# Editing a minibinder against ribonuclease VapC

A phenylalanine on a helix of the bacterial ribonuclease VapC meets two helices of a 71-residue minibinder. Around it, the target offers several glutamates and a neighboring hydrophobic patch.

Target sequence: MILVDTSVWIDFLHGKETPQVTQLEFLLGEREKVSLCGVILTEILQGIRDNRQYTETLYKLNTLNFLEMSQTVFVTAAEIYRELRKKGITIRKSVDCMIAAVALVNNCSLLHNDRDFEAIATSFPLILLN

Starting binder: MTDDEIIREFLRRHAEFVRAHGGRPTAAQNIQHLKDFRKEFPAAFSIPKLKAFLENISDWLILRQDIIKNQ

The predicted pose of the binder on its target:
Amino acid sequence: MILVDTSVWIDFLHGKETPQVTQLEFLLGEREKVSLCGVILTEILQGIRDNRQYTETLYKLNTLNFLEMSQTVFVTAAEIYRELRKKGITIRKSVDCMIAAVALVNNCSLLHNDRDFEAIATSFPLILLN
Amino acid sequence: MTDDEIIREFLRRHAEFVRAHGGRPTAAQNIQHLKDFRKEFPAAFSIPKLKAFLENISDWLILRQDIIKNQ
């Protein structure tokens, strides 16, 4: 089970050629291996202005696994932020802590292109894909 | 060729195809690209899971190109 962060989805949809986009392309044929969560879904969709493209993108994303953001996820996200701050590490986006928390709670590997997750992985058992 | 090797070859050829069209192939050109691949690898489309994989990823790639063109 692989949680794919917004950074990789946006790069894919904009046609950027990165190793992470290449890995997502290989995974997308096997819908059962690719997961989303609510904040990732919102971040993808809010950037699509055309109504037809919005509807088609939502339809395709709904074929993937959707991981719920429970109270435990939100509490875990707060713990991540607090622990990193104690070490002098500032995560500017609480969304990144929430995404990492979803991966930890669900025992998912995370596919990302955002150095904030590397920082989180120094203190939490977050499994990152390259 | 294994299924994974066929998938990697499809993705490699699609990347070349996109670059050959200036990063903006039309929907018709994308559809023809899949048809051309099927002609070269017809046995792949007789394997139900591999056929479904190739068709699913092709649909994603067509959506991506549609989004890029509206930017």

All structures and effects on binding here are computed estimates, not measurements. Each design edits the incumbent, the best binder so far, and is compared with it.

## L63R and D66E

Introducing L63R and D66E lowers predicted affinity. On binder helix 4, Arg63 forms a salt bridge with target Glu56 but gives up leucine's packing against Thr57 and Lys60. Binder Glu66 loses aspartate's bridge to target Arg52. Either loss could matter, and neither edit is kept.

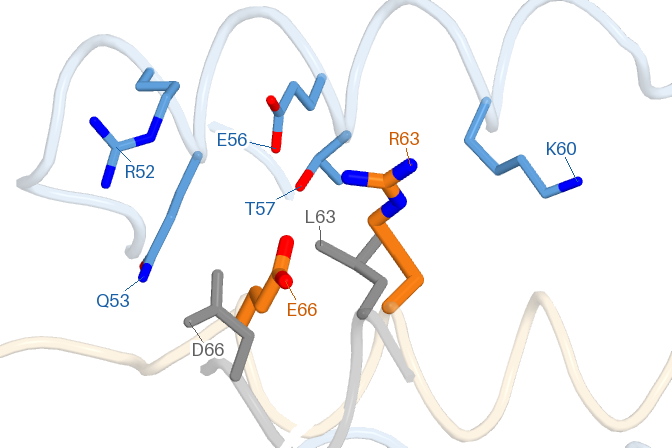
L63R and D66E, with old side chains gray, new ones orange, and target Arg52, Gln53, Glu56, Thr57 and Lys60 blue. In every panel, a dashed line is a polar contact in that particular model; some don't hold up in repeat predictions, and the text doesn't count them.

## F53W and I67N

Against the incumbent, F53W with I67N sharply lowers predicted affinity. Binder Phe53 lies against target Phe26, Gly29 and Glu30, and binder Ile67 against target Gln53. The variant cannot be placed reliably, so crowding by tryptophan or lost packing with asparagine remains conjecture.

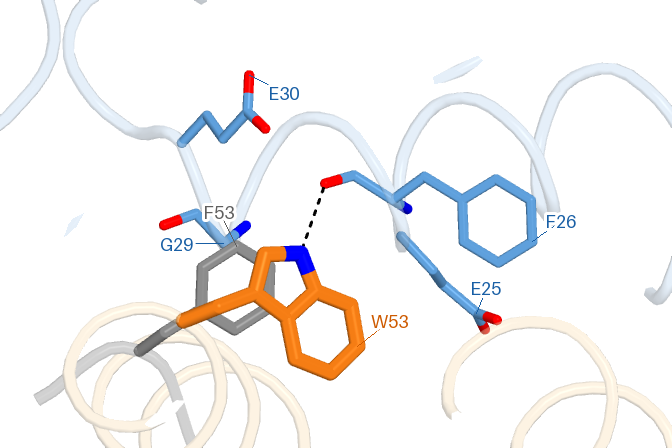
F53W beside target Glu25, Phe26, Gly29 and Glu30.

## L11R and D59T

With L11R and D59T, modelled binding worsens greatly, leaving no dependable pose. Leu11, on binder helix 1, rests against target Glu25 and Phe26, while binder Asp59 only grazes target Lys60. Putting a charge in leucine's place may disrupt packing, though the edits are not separated.

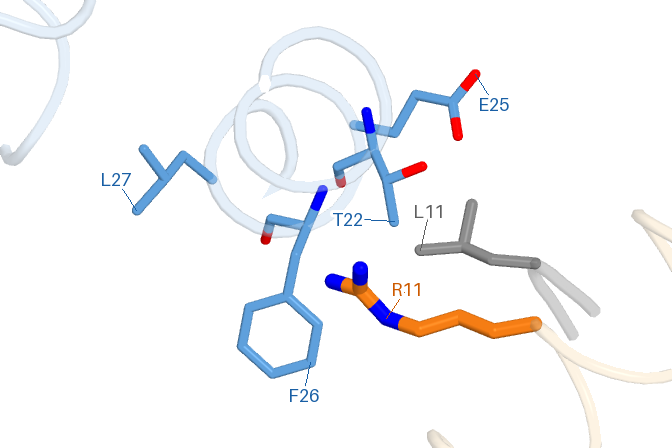
L11R, overlaid on the incumbent's pose, near target Glu25 and Phe26.

## L63F

The L63F variant is a better predicted binder and becomes the incumbent. Binder Phe63 retains leucine's contacts with target Glu56, Thr57 and Lys60 and also reaches Leu13. The larger ring probably fills this surface more fully. Nearby, binder Trp60 gains target Leu64, while binder Ile57 shifts from target Glu25 and Leu28 to Gly29.

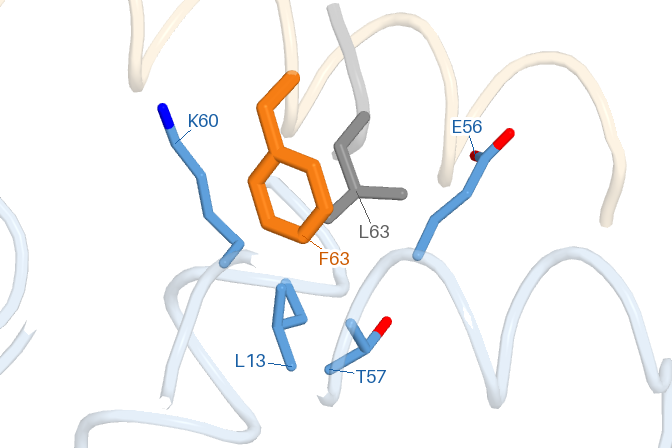
L63F among target Leu13, Glu56, Thr57 and Lys60.

## D4S, N56H and I57Q

For D4S, N56H and I57Q, the prediction is weaker binding. Binder His56 adds contact with target Arg31, and binder Gln57 hydrogen-bonds to the backbone of target Glu25. However, binder positions 4, 7 and 8 leave target Phe26. The new polar contacts apparently do not compensate, and the incumbent stays.

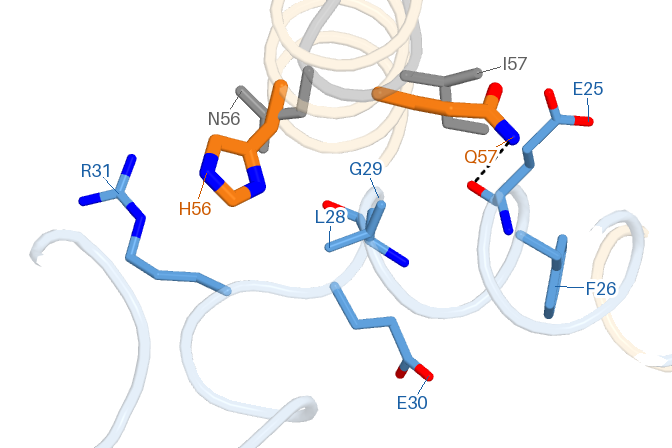
I57Q and N56H near target Glu25, Gly29 and Arg31.

## W60Q

W60Q badly hurts computed binding, and the complex becomes uncertain. Binder Trp60 nestles among target Trp9, Phe12, Leu28, Lys60, Leu61 and Leu64. Smaller, polar glutamine presumably cannot replace a broad ring in this largely hydrophobic patch.

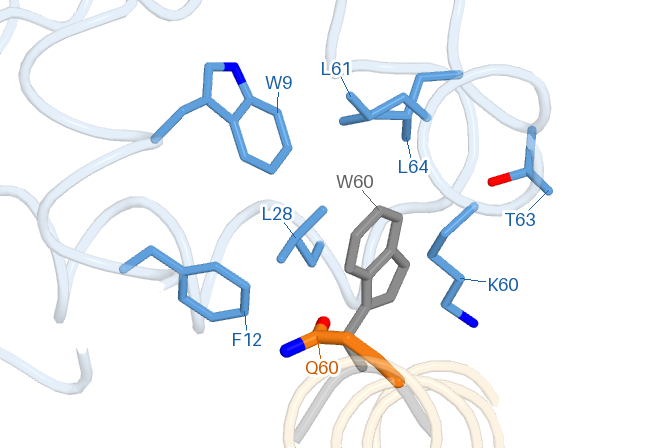
W60Q, overlaid on the incumbent's pose, among target Trp9, Phe12, Leu28, Leu61 and Leu64.

## F63Q and R64Q

Introducing F63Q and R64Q greatly lowers predicted affinity, with no trustworthy placement. The binder gives up both the ring that reaches target Leu13 and the charge that pairs with target Glu25. Their separate costs are unknown.

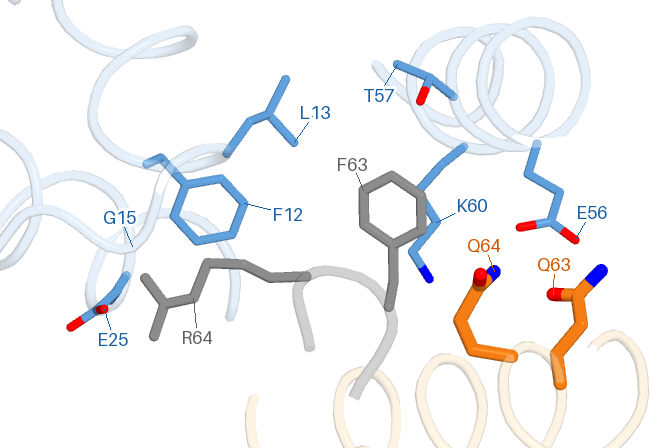
R64Q and F63Q, overlaid on the incumbent's pose, near target Phe12, Leu13, Glu25 and Lys60.

## L61R, F63Y and R64E

Relative to the incumbent, L61R, F63Y and R64E cut expected affinity steeply. Binder Leu61 and Arg64 both meet target Glu25, which a glutamate at 64 could repel. Tyrosine also adds a hydroxyl to a packed ring, but the geometry is too uncertain to assign blame.

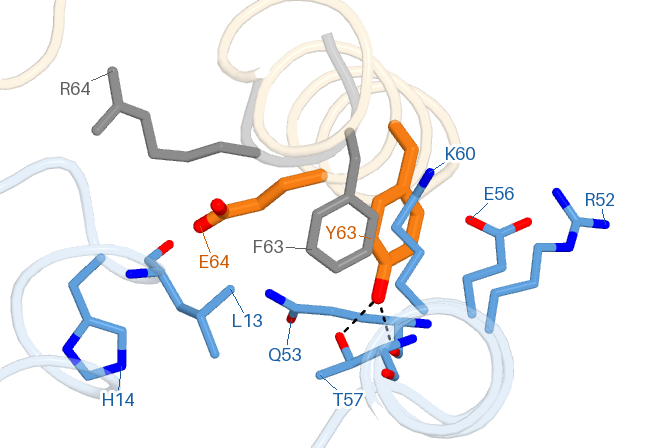
F63Y and R64E with target Leu13, His14, Glu56 and Lys60.

## L11W, R19Y and R64V

With L11W, R19Y and R64V, predicted binding worsens greatly. Binder Trp11 still touches target Phe26, and binder Val64 meets target Phe12 and Leu13. The arginines' salt bridges to target Glu17 and Glu25 disappear, suggesting that these nonpolar contacts are a poor trade. The incumbent stays.

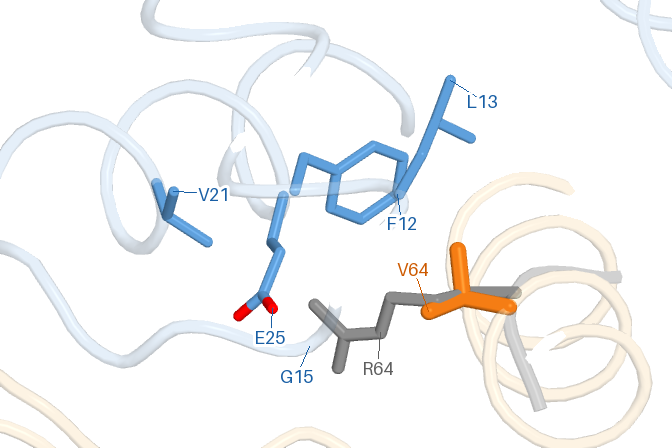
R64V near target Phe12, Leu13 and Glu25.

## I57D

The I57D variant is a far worse predicted binder, with no reliable pose. Binder Ile57 sits against target Gly29, close to Glu25. Aspartate there probably pays for both shedding water and approaching another negative charge.

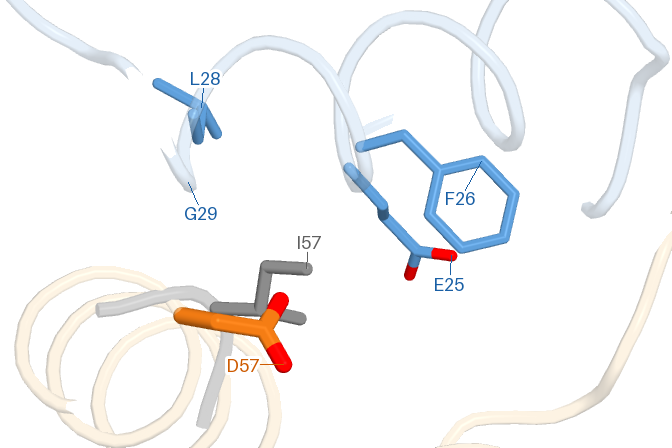
I57D beside target Glu25, Phe26, Leu28 and Gly29.

## E55D and R64Q

For E55D and R64Q, the prediction is far stronger binding, and both carry forward. Binder Gln64 trades the salt bridge with target Glu25 for a hydrogen bond to the backbone of Phe12. Binder position 55 has no lasting contact before or after.

Elsewhere, binder His14 replaces Asp4, Ile7 and Arg8 against target Phe26, while binder Val18 and Gly23 reach target Thr22. This rearrangement may underlie the gain, which cannot be credited to either edit alone.

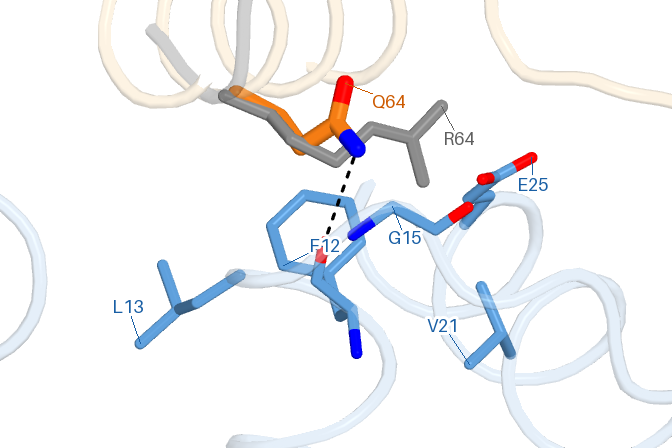
R64Q near target Phe12, Leu13 and Glu25.

## A52R, F53L and I57Q

Together, A52R, F53L and I57Q badly hurt modelled binding. Binder Arg52, like alanine, only brushes target Gly29. Binder Leu53 and Gln57 both lose target Phe26 and Gly29, and glutamine's hydrogen bond to the target Glu25 backbone seems insufficient to repay that packing.

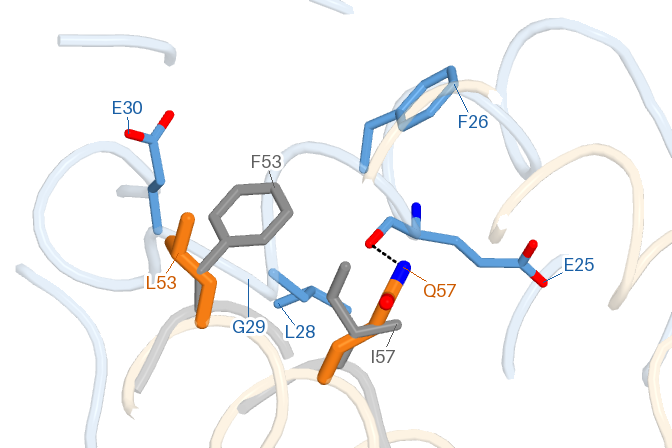
I57Q and F53L beside target Glu25, Phe26, Gly29 and Glu30.

## K49R

Introducing K49R sharply lowers predicted affinity. Binder Lys49 has no persistent contact, and arginine merely skims target Glu30. The binder's Thr22 contacts on the target vanish, and helix 1 returns to its earlier hold on target Phe26. Local contacts do not explain so large an effect.

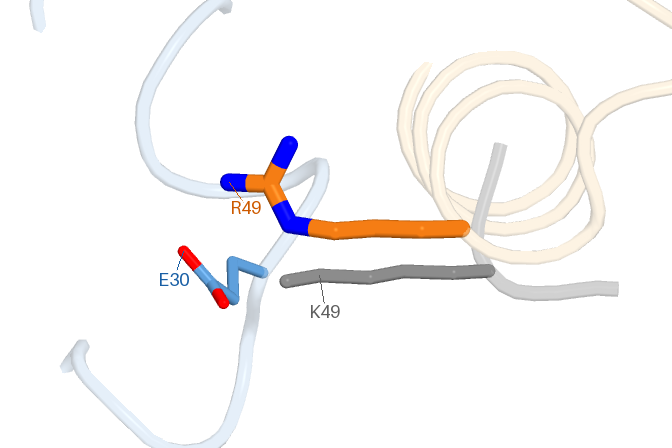
K49R near target Glu30.

## F45A, I57M and Q64R

With the incumbent as baseline, F45A, I57M and Q64R raise predicted affinity, and all are kept. Flexible binder Met57 lies along target Glu25 and Phe26. Binder Arg64 now hydrogen-bonds to the backbones of target Phe12 and Lys16 and pairs with Glu17 and Glu25, a richer network than it made before. Position 45, on binder helix 3, makes no steady contact either way. The network plausibly helps, but no edit is isolated.

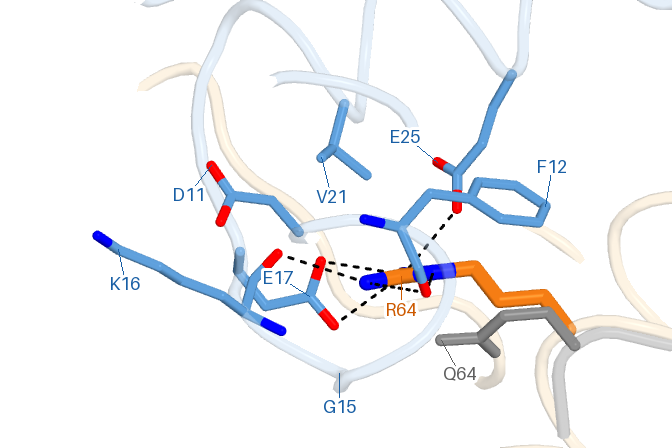
Q64R among target Phe12, Lys16, Glu17 and Glu25.

## N56I, M57I and R64Q

With N56I, M57I and R64Q, computed binding worsens greatly. Binder Ile56 loses asparagine's hydrogen bond to target Gly29 and its contact with Arg31. Binder Ile57 leaves target Glu25, and neutral binder Gln64 forfeits the salt bridges. These losses probably add up.

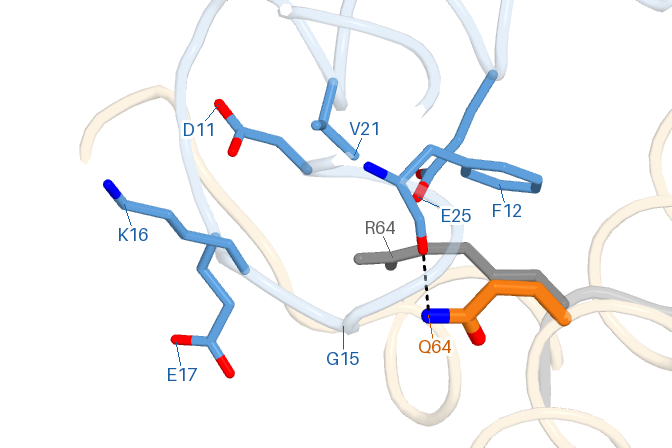
R64Q among target Phe12, Lys16, Glu17 and Glu25.

## M57S

The M57S variant is a far worse predicted binder. Where methionine spans target Glu25 and Phe26, serine scarcely reaches Gly29, and contacts with target Thr18 and Thr22 also lapse. Serine appears too short and polar to support this part of the interface.

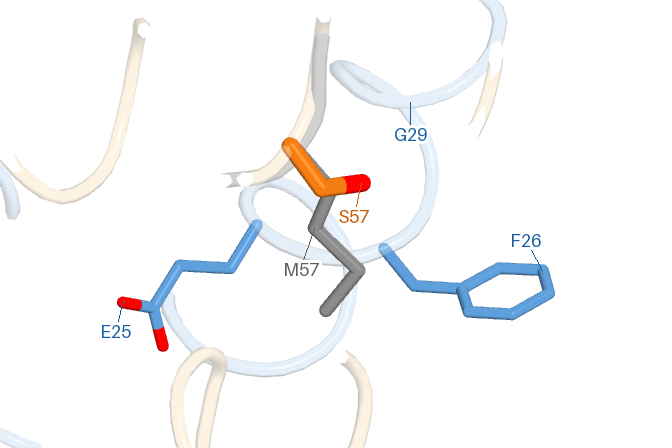
M57S beside target Glu25, Phe26 and Gly29.

## F53M, L61F and R64H

For F53M, L61F and R64H, the prediction is much weaker binding. Binder Met53 loses target Phe26, while binder Phe61 retains target Glu25. Binder His64 hydrogen-bonds to target Phe12 and Glu25 but forms no salt bridges. Reduced aromatic packing and charge pairing may both contribute.

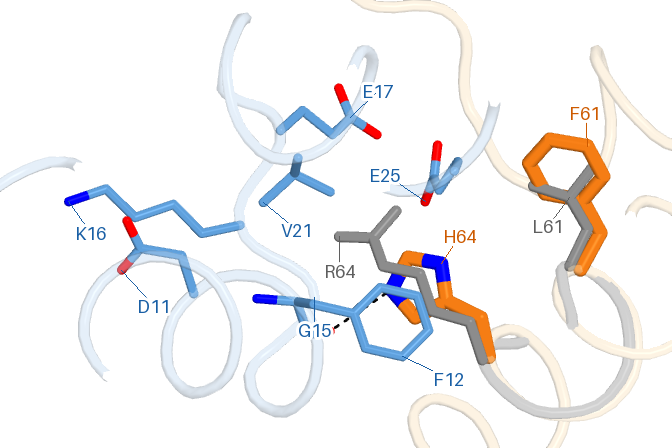
R64H and L61F near target Phe12, Glu17 and Glu25.

## F10Y, L11M and N30D

Together, F10Y, L11M and N30D badly hurt predicted binding. Binder positions 10 and 11 keep their respective glancing and close contacts with target Phe26. On binder helix 2, Asp30 puts a negative charge near target Glu25, making repulsion a plausible but unisolated cause.

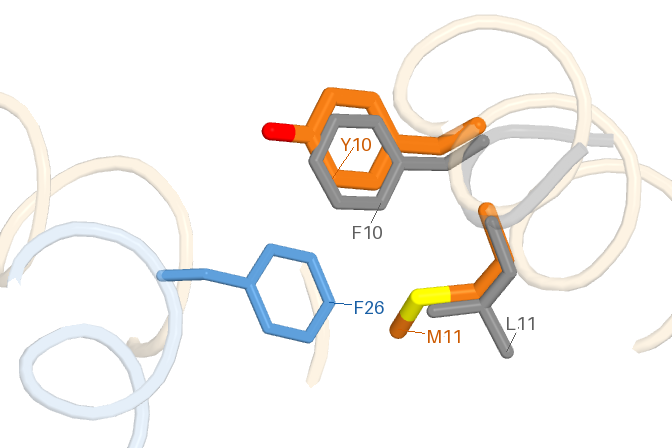
L11M and F10Y beside target Phe26.

## The overall design and what VapC wants

The highest-ranked design carries F45A, E55D, I57M and L63F, with its original Arg64 restored. It has a confidently modelled interface and is predicted to bind far better than the start.

Final binder: MTDDEIIREFLRRHAEFVRAHGGRPTAAQNIQHLKDFRKEFPAAASIPKLKAFLDNMSDWLIFRQDIIKNQ

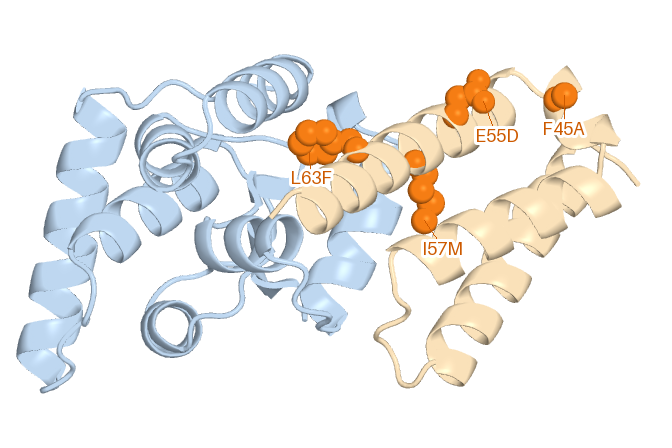
The final complex, with the target pale blue, the binder pale orange and side chains that differ from the start as orange spheres.

The predictions favor an interface carried by binder helix 4. Single edits give the clearest support: Trp60 in the hydrophobic patch, Phe63 reaching target Leu13, and a sizeable nonpolar residue such as methionine at 57. Combined edits suggest keeping binder Phe53 and Leu11 against target Phe26, and binder Asn56 bonded to target Gly29. Binder position 64 appears to suit a long hydrogen-bond donor, arginine or glutamine depending on the surrounding sequence.

The predictions disfavor small or polar replacements at the packing positions and acidic side chains near target Glu25. They also favor leaving binder Lys49 alone, since even a conservative edit at the rim can unsettle distant contacts.